Designing a nanobody against a YopX domain protein

The starting design is a 116-residue nanobody directed at a YopX domain-containing protein from the Terrabacteria group. All structures and binding effects here are computed estimates, with no experimental test behind them.

Target sequence: MREILFKAKRLDNREWVEGSLISFADGGRAILPSKSAALCKKGASLFFTVNCLEVDPSTVCQYTGLTDRNGAKVFENDKMIFYAYGKNYCGFVEFINGSFGVNCKVAEPFLDDAISKHKAIVIGNIHDGEGGQHEERQK

Starting nanobody: QVQLQESGGGLVQPGGSLRLSCAASGDISSLDVLGWYRQSPGKQRELVATIVLDPDGDHVYSVKGRFTISRENAKNAWYLQMNSLKPEDTGVYYCHAYDFPTGSSWGQGTQVTVSS

Co-folded model of the target and the binder:
């Protein structure tokens, strides 16, 4: 079964957190981190308490279900680099036409091909560039 | 493949700082990506920070604002400055280099433990 996972930036400290996405009626978002809740049994009933971390909704990125060769989980809007045709390509993970791909502007390989055929690795996320990352200096 | 060796790990109290170093056996200016990964107990290895080397200048990424990656070509080394450390930062930290066609090269890891 594919793992259902999200990451987003916390409102209080701008750090990435991974877990289950919780959406509120007013448009707010929170992440319940993995292993942050416990089920408790009382008689035949289960209950639990949760600590959710409020996140910036614009930074919510869905897990693609794929891991790069370095063990990094690949999320929507992650920045990836790979080498093909004598050149390094850099692009962002996006969902398009029913699957994930790596949008490099001049090419958009399927994500599974980028990883398996070109050994693509995660090197960042688009939402970090908004905070002062030097991505505009790529060749 | 370039040989990598981490140093600078250790035991630190919450709120403290550490500077990890990665020494490379060869010239780092010709590599494509320099990075740091960590593996916490019971978890898969995860990316912490990268430098992408580009003729027009470096592109830096860090998962946490408390962590800063930098490099020093003259010493064939790069660094991870970790500030405001928390218990959840405990784990083994690995330096990483990427270059085609050799691919990834890894250090053996340095332990960082954050506890009272």
């Amino acid at each position: 079964m594919r793992e259902i996972l999200f990451k987003a930036k916390r409102l209080d400290n701008r750090e990435w957190v991974e877990g289950s996405l919780i959406s509120f009626a007013d448009g707010g978002r929170a992440i319940l981190p993995s292993k942050s809740a416990a089920l408790c049994k009382k008689g035949a009933s289960l209950f639990f308490t949760v600590n959710c971390l409020e996140v910036d909704p614009s930074t919510v990125c869905q897990y693609t279900g794929l891991t790069d060769r370095n063990g990094a989980k690949v999320f929507e809007n992650d920045k990836m680099i790979f080498y093909a045709y004598g050149k390094n390509y850099c692009g962002f993970v996006e969902f398009i036409n029913g699957s994930f791909g790596v949008n490099c502007k001049v090419a958009e390989p399927f994500l599974d091909d980028a990883i398996s055929k070109h050994k693509a690795i995660v090197i960042g996320n688009i939402h970090d560039g908004e905070g002062g990352q030097h991505e505009e200096r790529q060749k | 493949q370039v040989q990598l060796q981490e140093s600078g790990g250790g035991l630190v109290q919450p709120g403290g700082s550490l500077r990890l170093s990665c020494a490379a056996s060869g010239d780092i200016s010709s590599l494509d990506v320099l990075g740091w990964y960590r593996q916490s107990p019971g978890k898969q290895r995860e990316l912490v920070a990268t430098i992408v080397l580009d003729p027009d200048g470096d592109h830096v990424y860090s998962v946490k604002g408390r962590f800063t990656i930098s490099r020093e070509n003259a010493k064939n080394a790069w660094y991870l400055q970790m500030n405001s450390l928390k218990p959840e930062d405990t784990g083994v930290y690995y330096c990483h280099a990427y270059d085609f066609p050799t691919g990834s090269s890894w250090g053996q890891g340095t332990q960082v433990t954050v506890s009272s």

Residues are numbered sequentially along each chain, without an antibody scheme. The nanobody's V33, L47, T50, V52 and Y61 gather around target I123, while its Y98 and F100 rest against target I81's neighbors I121 and Y83. Framework residues hydrogen-bond to target N70 and form salt bridges with target E15. Each design mutates the incumbent, the best nanobody so far, and is compared with it.

1. What does H59Q/F100M, in CDR2 and CDR3, do to the starting design? Prediction: It is helpful, and both mutations carry forward. Position 59 trades contact with target R137 for a hydrogen bond to target K79. F100 meets only target Y83, whereas flexible methionine also reaches I81 and N88. Either mutation could account for the gain.

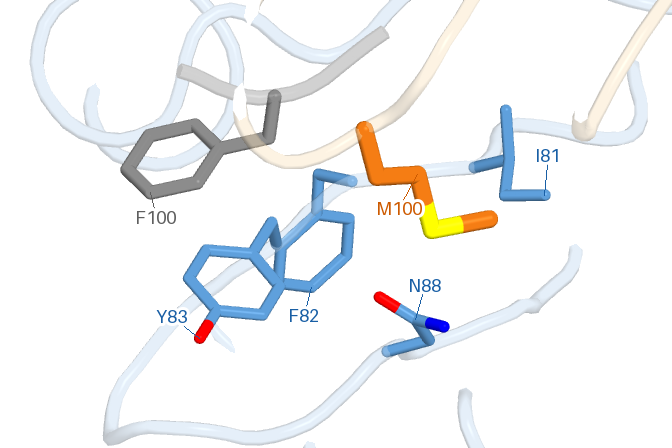
F100M beside target I81, F82, Y83 and N88, with the old side chain gray, the new one orange and target residues blue. Dashes in these pictures mark polar contacts in a single prediction; the text goes by what most predictions agree on, which may be fewer bonds.

2. How does V52F in CDR2 fare? Prediction: It scores above the incumbent and replaces it. Valine contacts only target I123; as the nanobody repositions, phenylalanine spans target I81, C90 and I123. The larger ring probably covers more of this hydrophobic patch.

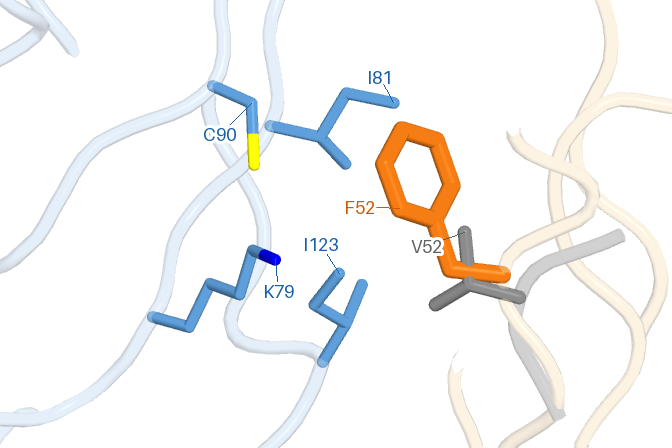
V52F with target K79, I81, C90 and I123.

3. What follows from G57W in CDR2? Prediction: Binding is much weaker, so the incumbent stays. G57 has no consistent target contact, and the mutant cannot be docked reliably. Lost contacts do not explain this; the loop may need glycine's small size or backbone freedom.

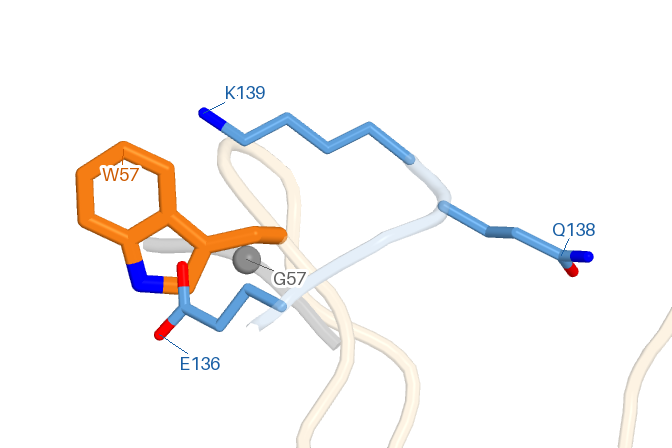
G57W overlaid on the earlier pose, near target E136, Q138 and K139.

4. How does D58S/Y98W, in CDR2 and CDR3, compare? Prediction: The pair is harmful and is dropped. Position 58 remains peripheral, brushing target E135 instead of Q138 and K139. Tryptophan keeps tyrosine's contacts with target I81 and I121 and adds F82, so the contacts leave the decline unexplained.

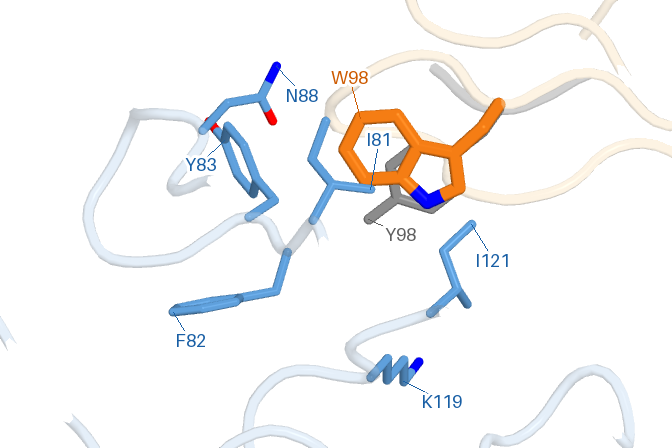
Y98W among target I81, F82, Y83 and I121.

5. What about Q59H/Y98Q, in the same two loops? Prediction: Binding is stronger, and this design becomes the incumbent. The restored histidine gives up the hydrogen bond to target K79 and only grazes E130. Q98 keeps target I121 but releases I81, while the nanobody's M100 gains I121. A slimmer residue at 98 may leave room for methionine, although neither mutation is tested alone.

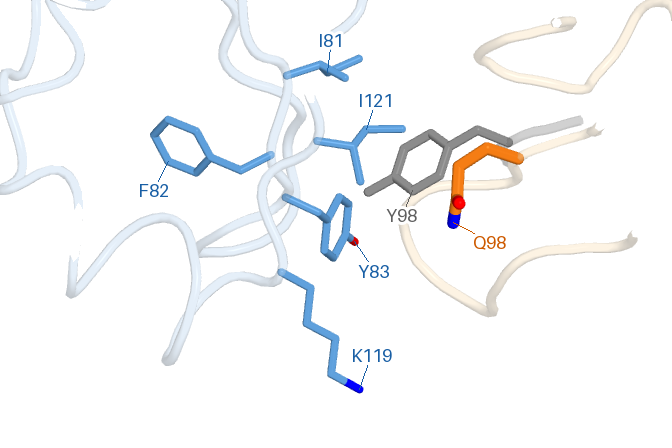
Y98Q near target I81, Y83 and I121.

6. What is the effect of F52Y in CDR2? Prediction: It is harmless but no advance, so F52 stays. Tyrosine keeps target C90 and I123, loses I81 and hydrogen-bonds to K79. In the altered pose, the nanobody's Y61 leaves target K79, I123 and G124. The gains and losses appear to cancel.

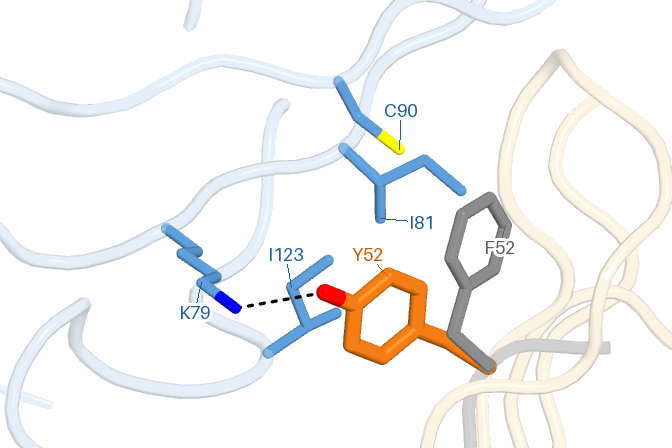
F52Y with target K79, I81, C90 and I123.

7. What happens with T50V in CDR2? Prediction: It scores far below the incumbent and is discarded. Threonine lies against target I123 and hydrogen-bonds to its backbone; with valine, no dependable binding arrangement emerges. The two side chains are similar in shape, which points to the missing hydroxyl.

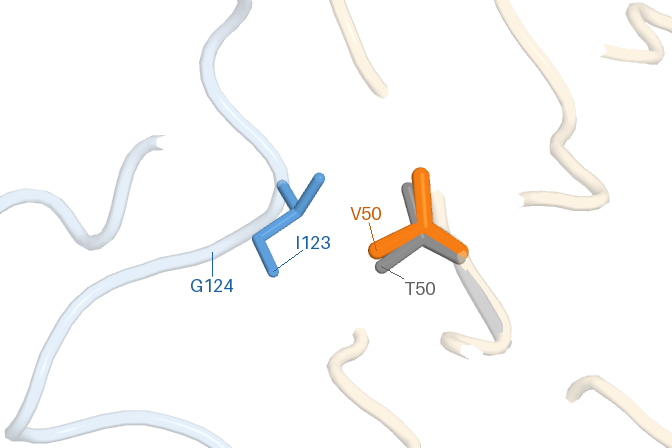
T50V overlaid on the earlier pose, beside target I123 and G124.

8. How does D32S/F52I, in CDR1 and CDR2, fare? Prediction: The combination is very harmful and is not kept. In the incumbent, D32 hydrogen-bonds to target N88 and F52 covers target I81, C90 and I123. The mutant's placement is uncertain. Shorter side chains might fall short of both sites, but their effects cannot be separated.

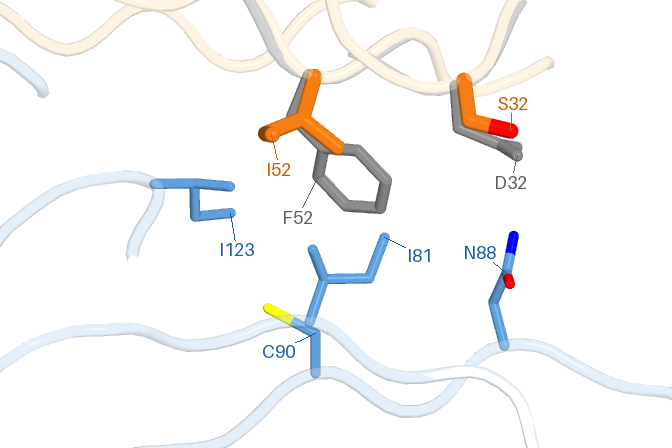
D32S/F52I overlaid on the earlier pose, with target I81, N88, C90 and I123.

9. What does T50I/D58G do in CDR2? Prediction: Binding is much weaker, leaving the incumbent in place. Isoleucine still contacts target I123 but cannot supply threonine's hydrogen bond. G58 forms a backbone hydrogen bond with target E136, which aspartate only grazes. The nanobody moves, and its V33 loses target I81 and I123. The result echoes T50V, though D58G may contribute.

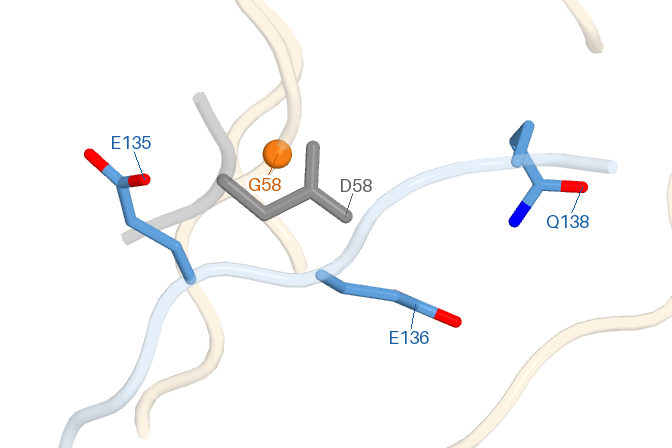
D58G near target E135, E136 and Q138.

10. How does M100F/P101E in CDR3 compare? Prediction: It scores far below the incumbent and is set aside. M100 contacts target I81, F82, N88 and I121, and P101 rests against target Y83; the mutant has no reliable pose. The starting design accommodates F100, so replacing rigid proline with a charged residue is a suspect, though an unproven one.

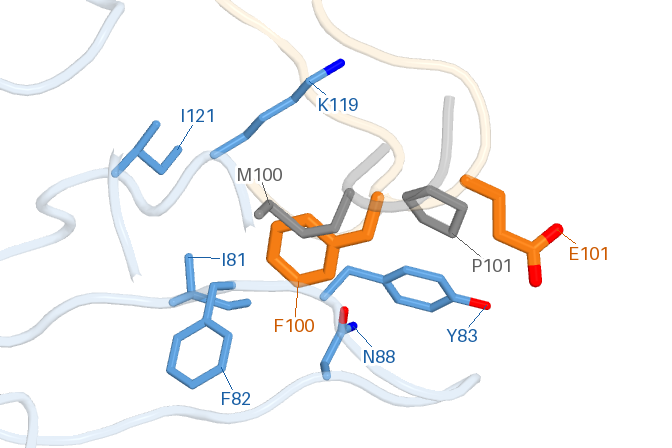
M100F/P101E overlaid on the earlier pose, with target I81, F82, Y83 and N88.

11. What follows from D32W/M100L, in CDR1 and CDR3? Prediction: These mutations are very harmful together, and neither is kept. W32 exchanges the hydrogen bond to target N88 for packing against I81, F82 and N88. L100 loses methionine's broad contact and merely skims target Y83 and N88. Tryptophan may occupy the space that methionine fills in the incumbent.

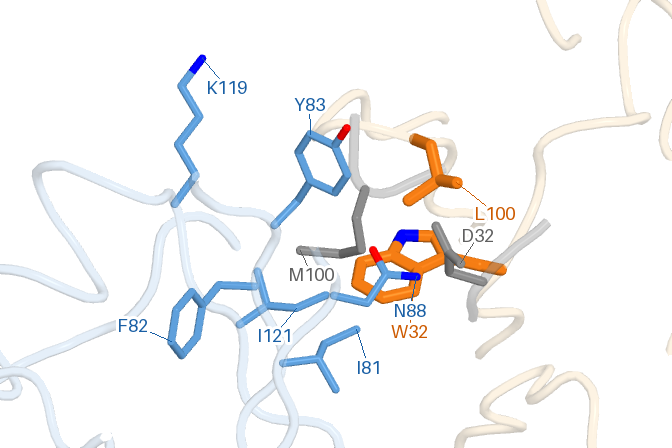
D32W/M100L among target I81, F82, Y83 and N88.

12. What about D32T/M100V at the same positions? Prediction: Binding is weaker, so the incumbent stands. T32 only brushes target I81 and N88, without aspartate's hydrogen bond. V100 contacts target Y83 alone, plausibly because it lacks methionine's reach. Either loss could matter.

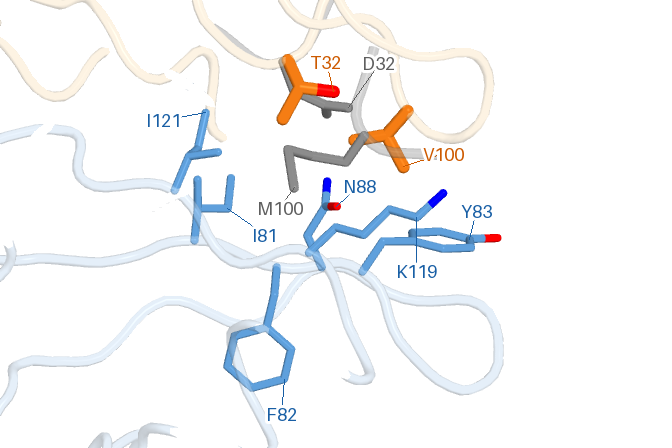
D32T/M100V among target I81, F82, Y83 and N88.

13. What is the effect of D58Y in CDR2? Prediction: It scores below the incumbent and is dropped. Where aspartate grazes target E135 and E136, tyrosine lies against E136 and hydrogen-bonds to it. However, the nanobody resettles, its L47 losing target I123 and its M100 losing target I121. The new peripheral contact seems to cost central packing.

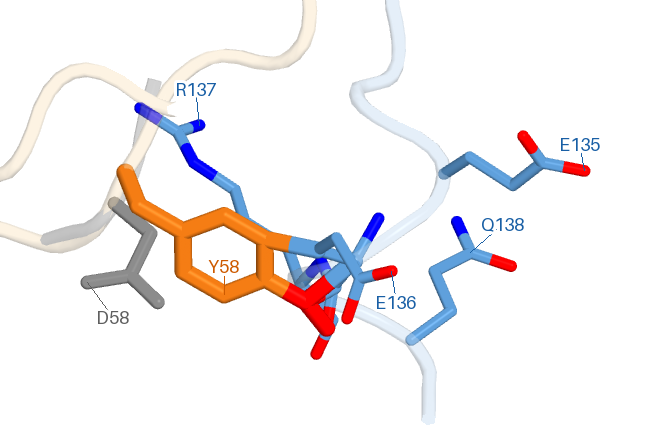
D58Y beside target E135, E136, R137 and Q138.

14. How does D32G/D58R, in CDR1 and CDR2, fare? Prediction: Binding is much weaker, and the incumbent is retained. Glycine loses the hydrogen bond to target N88. Arginine might seem suited to the nearby glutamates, yet it only skims target E136. The nanobody also moves, taking its Y61 off target K79, I123 and G124. Neither mutation can be singled out.

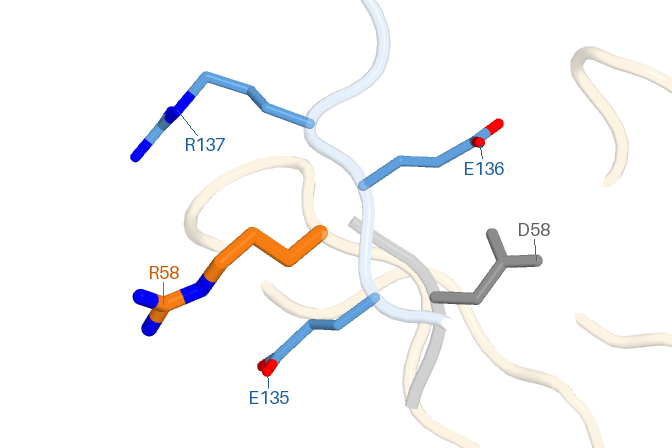
D58R near target E135, E136 and R137, with the earlier nanobody overlaid on the new pose.

15. What does V33L do in CDR1? Prediction: It scores level with the incumbent and is not adopted. Leucine keeps valine's contacts with target I81 and I123 and adds I121, but the nanobody's T50 loses its hydrogen bond to the target backbone. Extra packing may offset that loss.

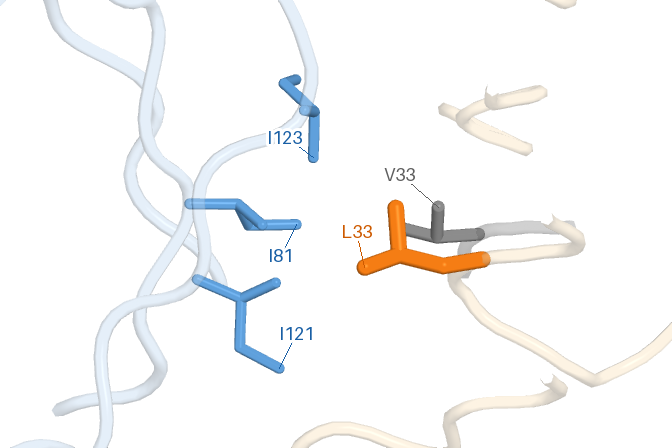
V33L with target I81, I121 and I123.

The best overall is design 5, which differs from the start by V52F/Y98Q/F100M. It scores far above the starting nanobody, and its interface is modeled with confidence.

Final nanobody: QVQLQESGGGLVQPGGSLRLSCAASGDISSLDVLGWYRQSPGKQRELVATIFLDPDGDHVYSVKGRFTISRENAKNAWYLQMNSLKPEDTGVYYCHAQDMPTGSSWGQGTQVTVSS

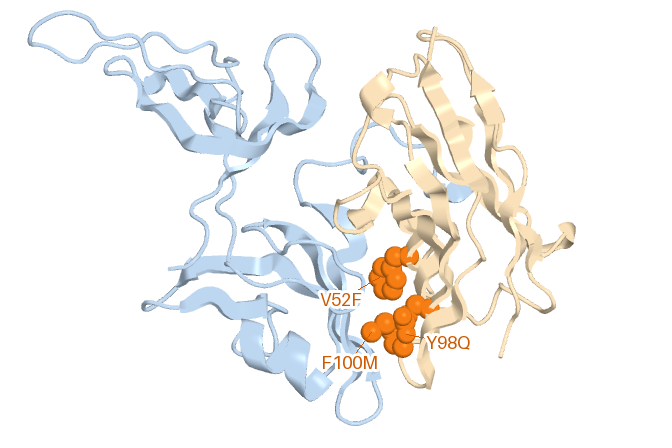
The final complex, with the target pale blue, the nanobody pale orange and side chains that differ from the start as orange spheres.

The predictions favor hydrophobic coverage of target I81, C90, I121 and I123. On the nanobody, that means phenylalanine or tyrosine at 52, valine or leucine at 33, and L47 and Y61 alongside. T50 supplies a hydroxyl to the target backbone, and both designs replacing it fare far worse, although V33L shows that the hydrogen bond can lapse without a net penalty.

Near target F82, Y83 and N88, the favored combination is D32, Q98, a long, flexible M100 and P101, though these preferences come from paired mutations. The framework contacts remain unchallenged by mutation: Y37, R45 and W106 meet target N70, while K64, R66 and K86 pair with target E15.

The predictions argue against tryptophan in place of G57, nonpolar replacements for T50, and giving up central packing to reach target E136 from position 58.